How does a binder hold a surface where aromatic rings, small polar side chains, exposed backbone and positive charges lie close together? Nonpolar groups benefit from being covered, while polar groups need new partners for the water they give up. This site on a bacterial phage tail collar domain-containing protein poses that problem across its helices and loops, and the binder is a 125-residue nanobody.

Target sequence: MRRTSVITAALTGAFLAAAPAAHAGPEEYIGEIVTVGFNFCPRGTLEADGRLLPINQNQALFSLFGTQYGGDRRTNFALPDLRGRTIIGAGQGPGLPNYTIGQTGTAGSQSNNGKNGAPGARPASGEPLPYIALKQCIVTQGIYPSRN

Starting nanobody: QVQLVESGGGLVQAGGSLRLSCAASGFTDPIDMMAWFRRAPGKEREFVAAILTDDDSTYYADSVKGRFTISRDHAKNTVSLQMNSLRPEDTAVYYCAARTERRGKDGRPIGEFYWGQGTRVTVSA

This is the structural model for those sequences.
Amino acid sequence: MRRTSVITAALTGAFLAAAPAAHAGPEEYIGEIVTVGFNFCPRGTLEADGRLLPINQNQALFSLFGTQYGGDRRTNFALPDLRGRTIIGAGQGPGLPNYTIGQTGTAGSQSNNGKNGAPGARPASGEPLPYIALKQCIVTQGIYPSRN
Amino acid sequence: QVQLVESGGGLVQAGGSLRLSCAASGFTDPIDMMAWFRRAPGKEREFVAAILTDDDSTYYADSVKGRFTISRDHAKNTVSLQMNSLRPEDTAVYYCAARTERRGKDGRPIGEFYWGQGTRVTVSA
């Protein structure tokens, strides 16, 4: 009972729950970013905190991300780090700069180069923006996305 | 027009071998990785193997490690998957995939991912 029991099989039954529960929804794609209101990332996801992941255990995600968020491309690659960052759309909208995927920066920043005693770029915003912090999670187990 | 064309699928008995090929054409950006994925009946598409084009580093899913070998022909821009010791659970449609990579204005790599049509592999008990 103790070594092979149904209770031990119930521990391997945790293994069944892990696989189906990895989908945050029926259409969750590997590499999708999901925002949750609780203070952890659910099973099948990892926080978007810039960590390095081993390629040998995350080949599907690596095939999508490459090293566009960092990593050595031989043994590891990085997740994006969304902590304290606002997400904007990649590409170029009419009358806007072109933003490439993975690009980071400070929106509305301006440079004070050439002014006495002024450091480099500074935010140009006038009013502070109110914000709320939520957990941002990368789907690591799910449906592999395909191009249309 | 970007194309990935798989070939070499078919019916094989368990324990047998099969070699898949994929030819890439029409790519304007450099391909930095070629890969094989598979979709078994009633399941989602899953990773099988990948090869990086710069140094031919290879990666395998645990389920195929030691049985499958990915390789590529640099001159013909093709990738192959040698599948040995085949099992009934290897039955699936096998898809070739390629990722292109270019450098963005900030020097960071930007990738695009492309799929082939798939080739069916059936492993009979």
């Amino acid at each position: 009972m103790r070594r092979t029991s149904v209770i031990t099989a119930a521990l391997t039954g945790a293994f069944l729950a892990a696989a189906p529960a990895a989908h945050a929804g029926p259409e969750e794609y590997i590499g999708e970013i999901v925002t949750v209101g609780f203070n952890f990332c659910p099973r099948g996801t990892l926080e978007a905190d810039g960590r390095l992941l081993p390629i040998n255990q995350n080949q599907a995600l690596f095939s999508l991300f490459g090293t566009q968020y960092g990593g050595d491309r031989r043994t590891n690659f990085a997740l994006p780090d969304l902590r304290g960052r606002t997400i904007i759309g990649a590409g170029q909208g009419p009358g806007l700069p072109n933003y490439t995927i993975g690009q980071t920066g400070t929106a509305g920043s301006q440079s004070n180069n050439g002014k006495n005693g002024a450091p480099g770029a500074r935010p140009a915003s006038g009013e502070p923006l109110p914000y709320i912090a939520l957990k941002q999670c990368i789907v690591t187990q799910g449906i592999y996305p395909s191009r249309n | 027009q970007v194309q990935l064309v798989e070939s070499g699928g078919g019916l094989v008995q368990a324990g047998g071998s099969l070699r898949l090929s994929c030819a890439a054409s029409g790519f304007t950006d450099p391909i930095d990785m070629m890969a094989w994925f598979r979709r078994a009946p009633g399941k989602e598409r899953e990773f099988v193997a990948a090869i990086l084009t710069d140094d031919d580093s290879t990666y395998y899913a645990d389920s195929v490690k030691g049985r499958f070998t990915i390789s590529r022909d640099h001159a013909k821009n093709t990738v192959s998957l040698q599948m040995n010791s085949l099992r009934p659970e290897d039955t699936a449609v096998y898809y070739c995939a390629a990722r292109t990579e270019r450098r963005g204005k900030d020097g960071r790599p930007i990738g695009e991912f492309y799929w082939g049509q798939g080739t069916r592999v059936t492993v009979s008990a």

Every structure and outcome here is computed, with each verdict resting on a predicted interface and none on an assay. Residues are numbered sequentially along each chain, without an antibody numbering scheme. Substitutions are always in the binder, and each candidate is built from and compared with the template, the best design so far.

## Candidate 1: L52F

Binder L52, in CDR2, rests against target F62 and R73. Is predicted binding gained or reduced with L52F?

It is reduced, and the starting design remains the template. The model cannot place this candidate reliably, so its contacts are unknown. The rigid ring may be too bulky for the space leucine fills.

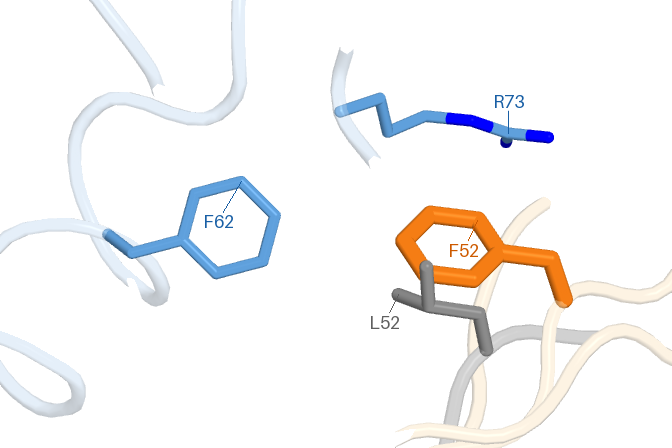
L52F beside target F62 and R73, with the old side chain in gray, the new one in orange and target residues in blue. Throughout, dashed lines are the polar contacts of just the one model drawn; some don't hold up in repeat predictions, and the text doesn't count them.

## Candidate 2: R108M

In CDR3, binder R108 hydrogen-bonds to the backbone of target Q68 and G102 and lies against G102. True or false: R108M strengthens predicted binding?

False; binding is predicted to weaken, and R108 stays. No dependable pose emerges. Methionine is long and flexible but cannot donate arginine's hydrogen bonds, which this template may need.

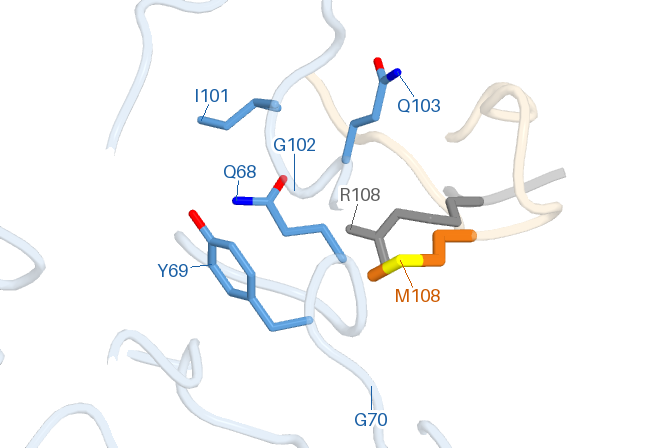
R108M with target Q68, Y69, G70 and I101 to Q103.

## Candidate 3: L52I, Y59D and Y114E

Binder L52 touches target F62 and R73, while binder Y59 covers target I55 and hydrogen-bonds to the backbone of R73 and R74. Binder Y114 both contacts and hydrogen-bonds to target R147. What would you expect L52I, Y59D and Y114E together to do to binding?

They probably weaken it, by the prediction, and none is kept. The binding geometry is uncertain. Acids near target arginines look attractive, but may not repay the loss of the aromatic rings; no single substitution can be blamed.

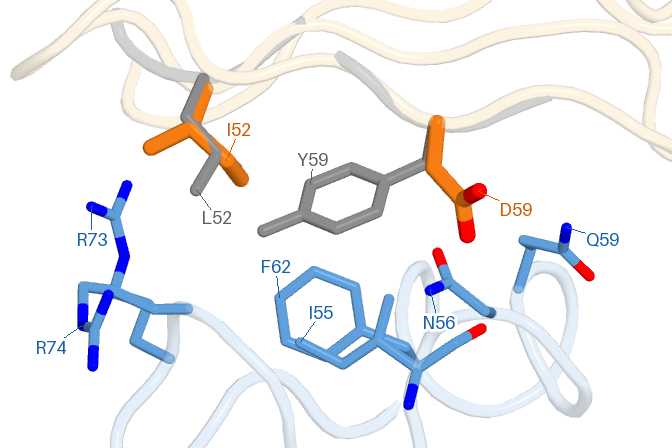
Y59D and L52I laid onto the template's pose, with target I55, N56, Q59, F62, R73 and R74.

## Candidate 4: R108V

Binder R108 reaches the target backbone at Q68 and G102. Does R108V raise or lower predicted binding?

It lowers it, leaving the template unchanged and the candidate without a trustworthy pose. Valine and methionine differ in shape yet both do worse, suggesting that arginine's hydrogen bonds matter in this version of CDR3.

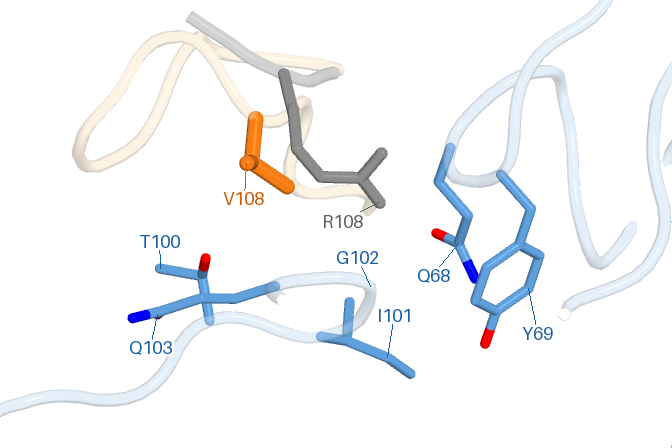
R108V with target Q68, Y69 and T100 to Q103.

## Candidate 5: Y59A

Binder Y59 lays its ring on target I55 and hydrogen-bonds to the target backbone at R73 and R74. True or false: Y59A improves modelled binding?

False; modelled binding gets weaker, so Y59 stays. The complex is too uncertain to inspect, but alanine lacks both the ring and the hydroxyl, and either loss could matter.

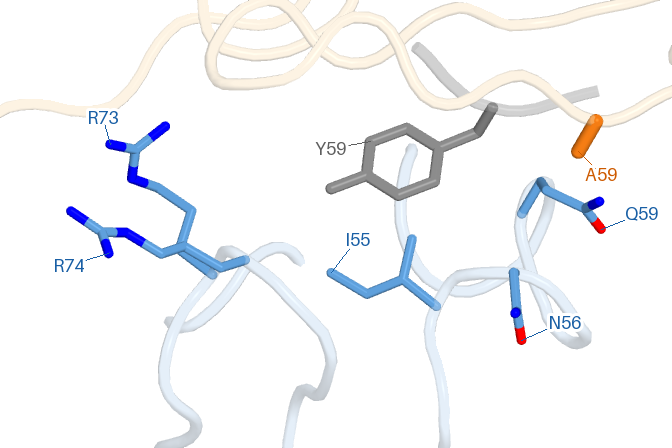
Y59A with target I55, N56, Q59, R73 and R74.

## Candidate 6: R99L

Binder R99, in CDR3, hydrogen-bonds to the backbone of target F62 and S63 and presses on S63, though it sits near the like charge of target R73. What, if anything, should R99L do to binding?

It is expected to weaken it, and is dropped. No reliable placement is found. Leucine removes a possible repulsion, but the backbone hydrogen bonds are plausibly worth more than that relief.

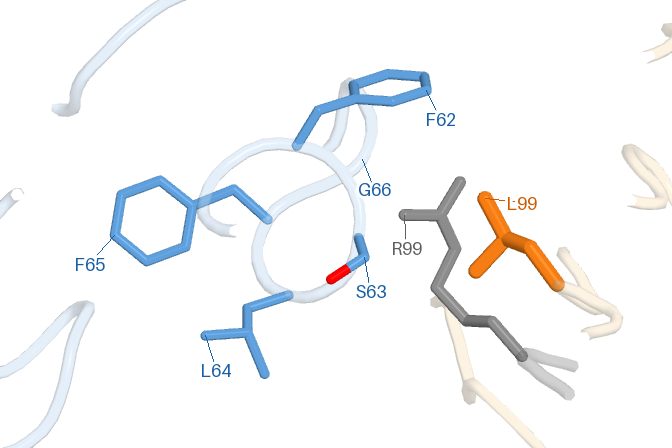
R99L with target F62 to G66.

## Candidate 7: L52D, R99N and Y114Q

Binder L52 meets target F62 and R73, binder R99 holds the target backbone at F62 and S63, and binder Y114 engages target R147. Is predicted binding gained or reduced with L52D, R99N and Y114Q?

It is reduced, and the template stands. With the pose unresolved, contacts offer no explanation. The replacements give up nonpolar surface or reach, but their effects cannot be separated.

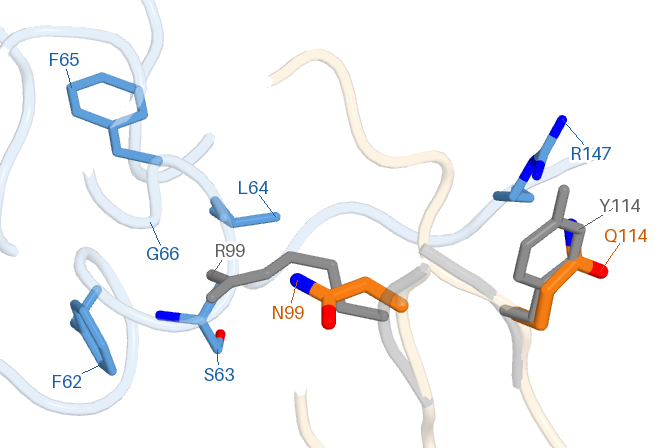
R99N and Y114Q laid onto the template's pose, with target F62 to G66 and R147.

## Candidate 8: P109Y, I110Y and F113L

Along CDR3, P109 touches target T67 and Q68, I110 touches target T100 and I101, and F113 touches target S63 and Y144. True or false: P109Y, I110Y and F113L together strengthen predicted binding?

False; predicted binding falls, and the set is discarded. The model settles on no convincing arrangement. The added rings might crowd the interface, or losing proline might loosen the loop.

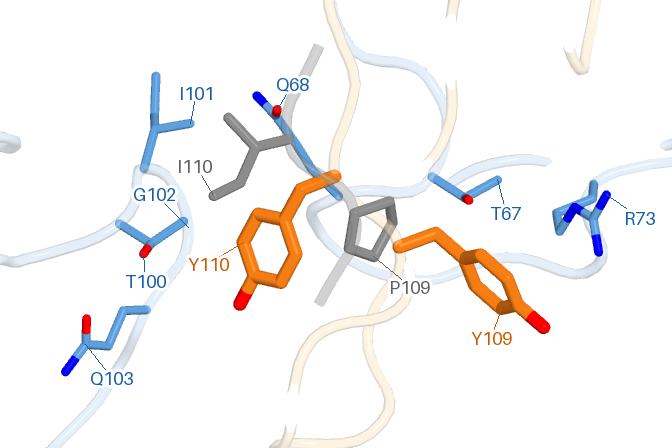
I110Y and P109Y with target T67, Q68, R73 and T100 to Q103.

## Candidate 9: G111Y

Binder G111, in CDR3, only grazes target Q68. What would you expect G111Y to do to the strength of binding?

It is predicted to strengthen it greatly, and this candidate becomes the template. Y111 lies against target F65, G66 and Q68 and hydrogen-bonds to the backbone of T67. Tyrosine likely fills space that glycine leaves empty, covering surface while supplying a polar partner.

Elsewhere, binder R108 gains contact with target Q103 but loses its bond to the Q68 backbone. Binder M33 loses contact with target F62, and binder Y114 loses its hydrogen bond to target R147. The gains appear to outweigh these losses.

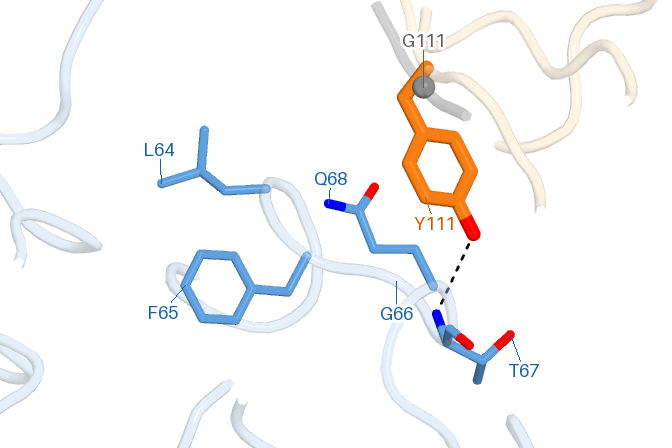
G111Y with target L64 to Q68.

## Candidate 10: S57I, K105P and R108I

Binder S57, in CDR2, brushes target R74, and binder K105, in CDR3, has no steady partner. Binder R108 now hydrogen-bonds to target T100 and the I101 backbone and rests on G102 and Q103. Is computed binding gained or reduced with S57I, K105P and R108I?

It is gained, and all three enter the template. I57 sits against target R74, P105 against target T100, and I108 against target Q68 and G102. Added nonpolar contact and a stiffer loop may both help, but the credit cannot be divided. Given the earlier results with methionine and valine at 108, either Y111 makes arginine less necessary or the accompanying substitutions cover its loss.

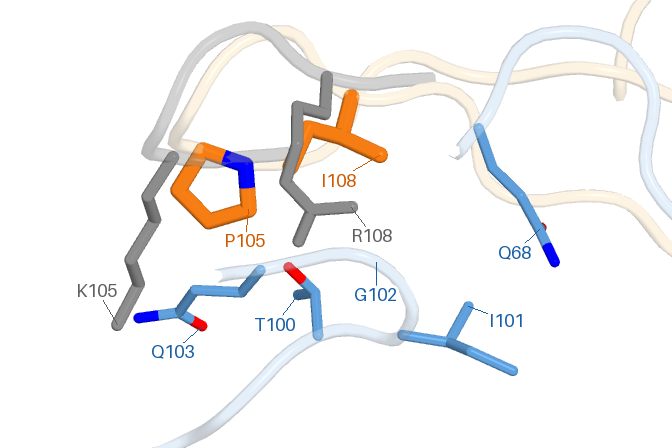
R108I and K105P with target Q68 and T100 to Q103.

## Candidate 11: D55W

Binder D55, in CDR2, forms a salt bridge with target R74. True or false: D55W tightens predicted binding?

False; binding is computed to be weaker, and D55 stays. W55 leans on target R74 without balancing its charge. Around target R73, binder E101 gains a salt bridge, binder D32 loses its backbone hydrogen bond, and the charge of binder R99 is no longer close. Charge pairing seems to suit R74 better than a large ring at this position.

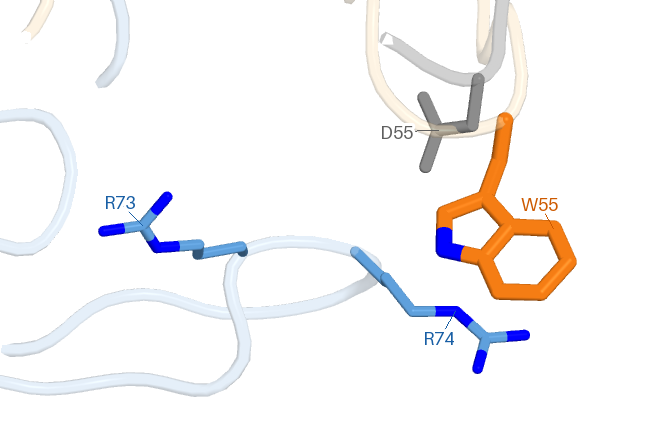
D55W with target R73 and R74.

## Candidate 12: L52Q

In this template, binder L52 rests on target F62. What effect on binding would you expect from L52Q?

The prediction is weaker binding, so leucine remains. Q52 still touches target F62 and adds a hydrogen bond to the R73 backbone, while binder F113 gains contact with target L64. These contacts do not explain the decline; partly burying a polar amide may cost more than the new bond returns.

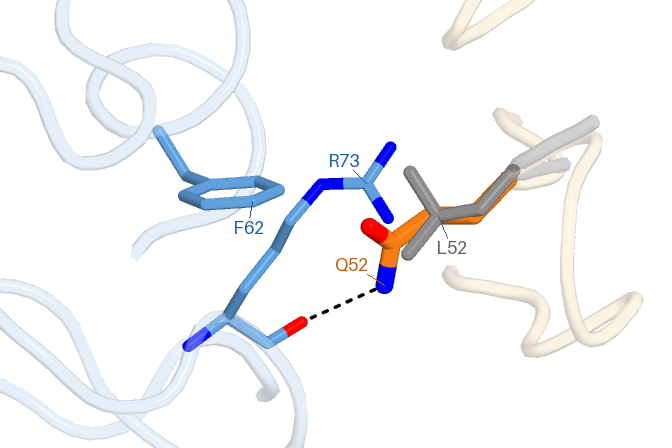
L52Q with target F62 and R73.

## Candidate 13: F113L

Binder F113 contacts target S63 and Y144. Does predicted binding rise or fall with F113L alone?

It rises, and L113 joins the template. Leucine keeps the contact with target Y144 and gives up S63, so the gain is not obvious from contacts. A smaller side chain may simply fit more comfortably. Candidate 8 carries the same substitution on an earlier template, a reminder that a losing combination does not condemn each member.

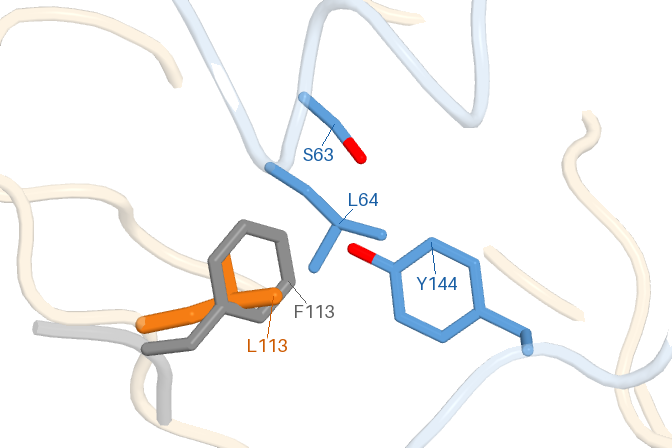
F113L with target S63, L64 and Y144.

## Candidate 14: P109N

Binder P109 nestles against target T67 and Q68. True or false: P109N strengthens modelled binding?

False; modelled binding weakens, and proline is retained. N109 only skims those residues. Binder L52 loses contact with target R73 and binder P105 with target T100, although binder Y59 picks up target N56. Proline probably provides both a compact contact surface and a restraint on the loop's shape.

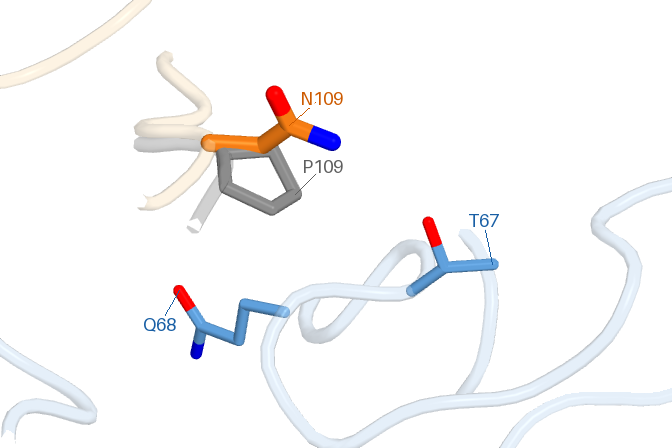
P109N with target T67 and Q68.

## Candidate 15: D32Y

In CDR1, binder D32 forms a salt bridge with target R73 and hydrogen-bonds to it through its own backbone. What would you expect D32Y to do to binding?

It is predicted to weaken it sharply, and D32 stays. Y32 lies against target F62 and R73, but the polar links are gone. Binder R99 shifts a hydrogen bond from the backbone of target F62 to that of L64, and binder L52 and P105 lose target R73 and T100, respectively. New contacts apparently cannot replace an acid paired with R73.

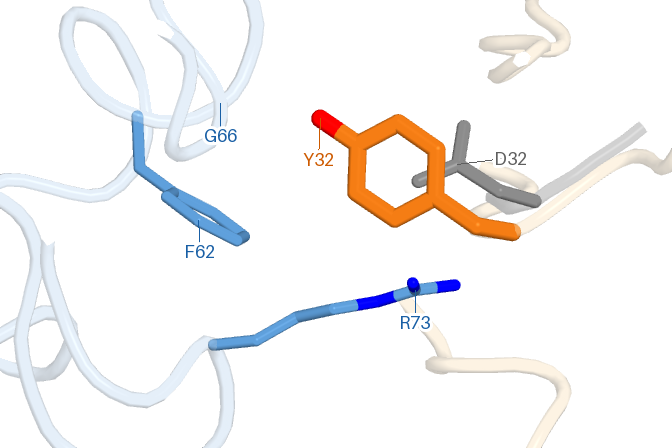
D32Y with target F62, G66 and R73.

## Candidate 16: Y59A

Binder Y59 now covers target I55 and hydrogen-bonds to the backbone of target R74. Is predicted binding gained or reduced with Y59A on this template?

It is greatly reduced, and tyrosine is kept. A59 touches target Q59 but makes neither original interaction, and binder L52 loses contact with target R73. Alanine does worse on both templates, which suggests that improvements elsewhere cannot stand in for this tyrosine.

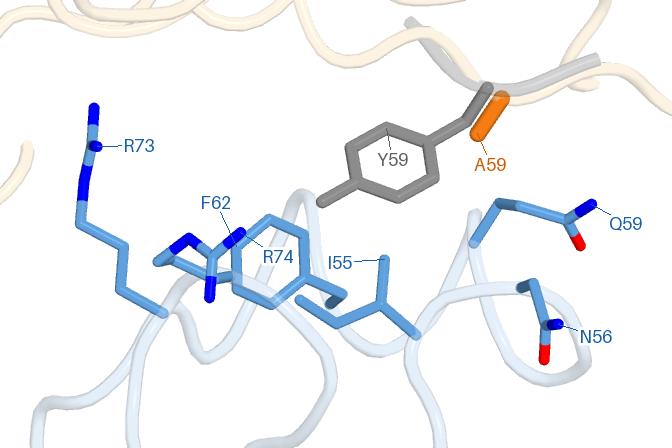
Y59A with target I55, N56, Q59, F62, R73 and R74.

## Candidate 17: T53R, Y59N and Y111R

Binder T53, in CDR2, scarcely reaches target R73, while binder Y59 spans target I55 and the R74 backbone. Binder Y111 covers target F65 and G66 and hydrogen-bonds to the backbone and side chain of T67. True or false: T53R, Y59N and Y111R together improve predicted binding?

False; predicted binding is far weaker, and none is carried forward. No credible pose is available. Removing these tyrosines and adding positive charge near target R73 could each contribute.

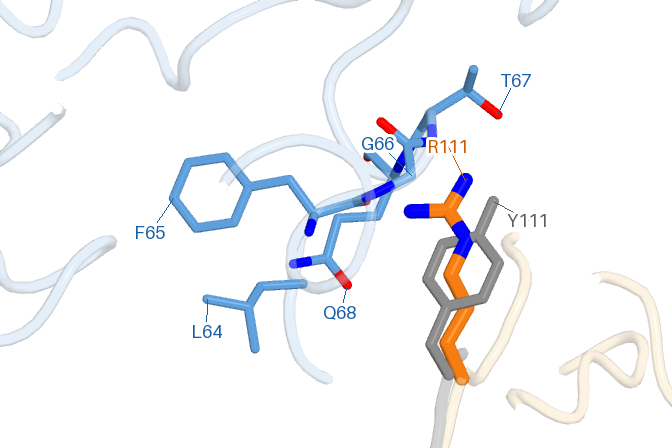
Y111R laid onto the template's pose, with target L64 to Q68.

## What the predictions favor

Candidate 13 is the best design overall, with far stronger predicted binding than the start. It carries S57I, K105P, R108I, G111Y and F113L, and its interface is modelled with confidence.

Final nanobody: QVQLVESGGGLVQAGGSLRLSCAASGFTDPIDMMAWFRRAPGKEREFVAAILTDDDITYYADSVKGRFTISRDHAKNTVSLQMNSLRPEDTAVYYCAARTERRGPDGIPIYELYWGQGTRVTVSA

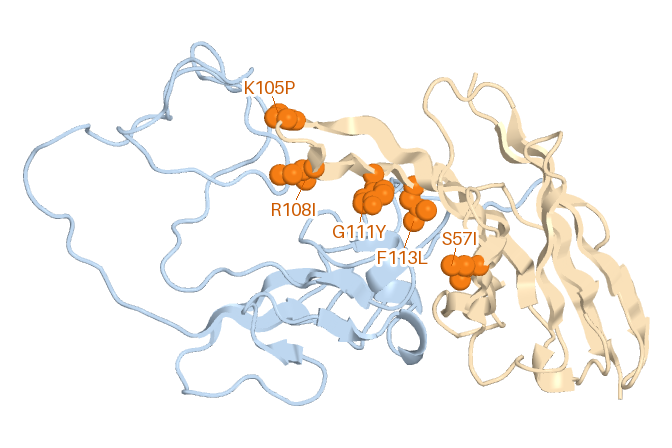
The whole final complex, with the target in pale blue, the binder in pale orange and side chains that differ from the start as orange spheres.

The predictions favor tyrosines at binder positions 59 and 111, where they cover target surface and also hydrogen-bond to its backbone. They favor acids at binder 32 and 55, facing target R73 and R74, and arginine at binder 99 to reach the backbone of target F62 and S63.

Around these, moderately sized nonpolar side chains do well: leucine at binder 52 and 113, beside target F62 and Y144, and proline at binder 109. Binder I57, P105 and I108 are supported only as a group, with Y111 present. Framework contacts, such as binder F37 and W115 against target Y144, remain untested.

The predictions argue against shrinking the key tyrosines, trading salt bridges for aromatic bulk, making binder position 52 larger or polar, and removing hydrogen bonds to the target backbone without support elsewhere.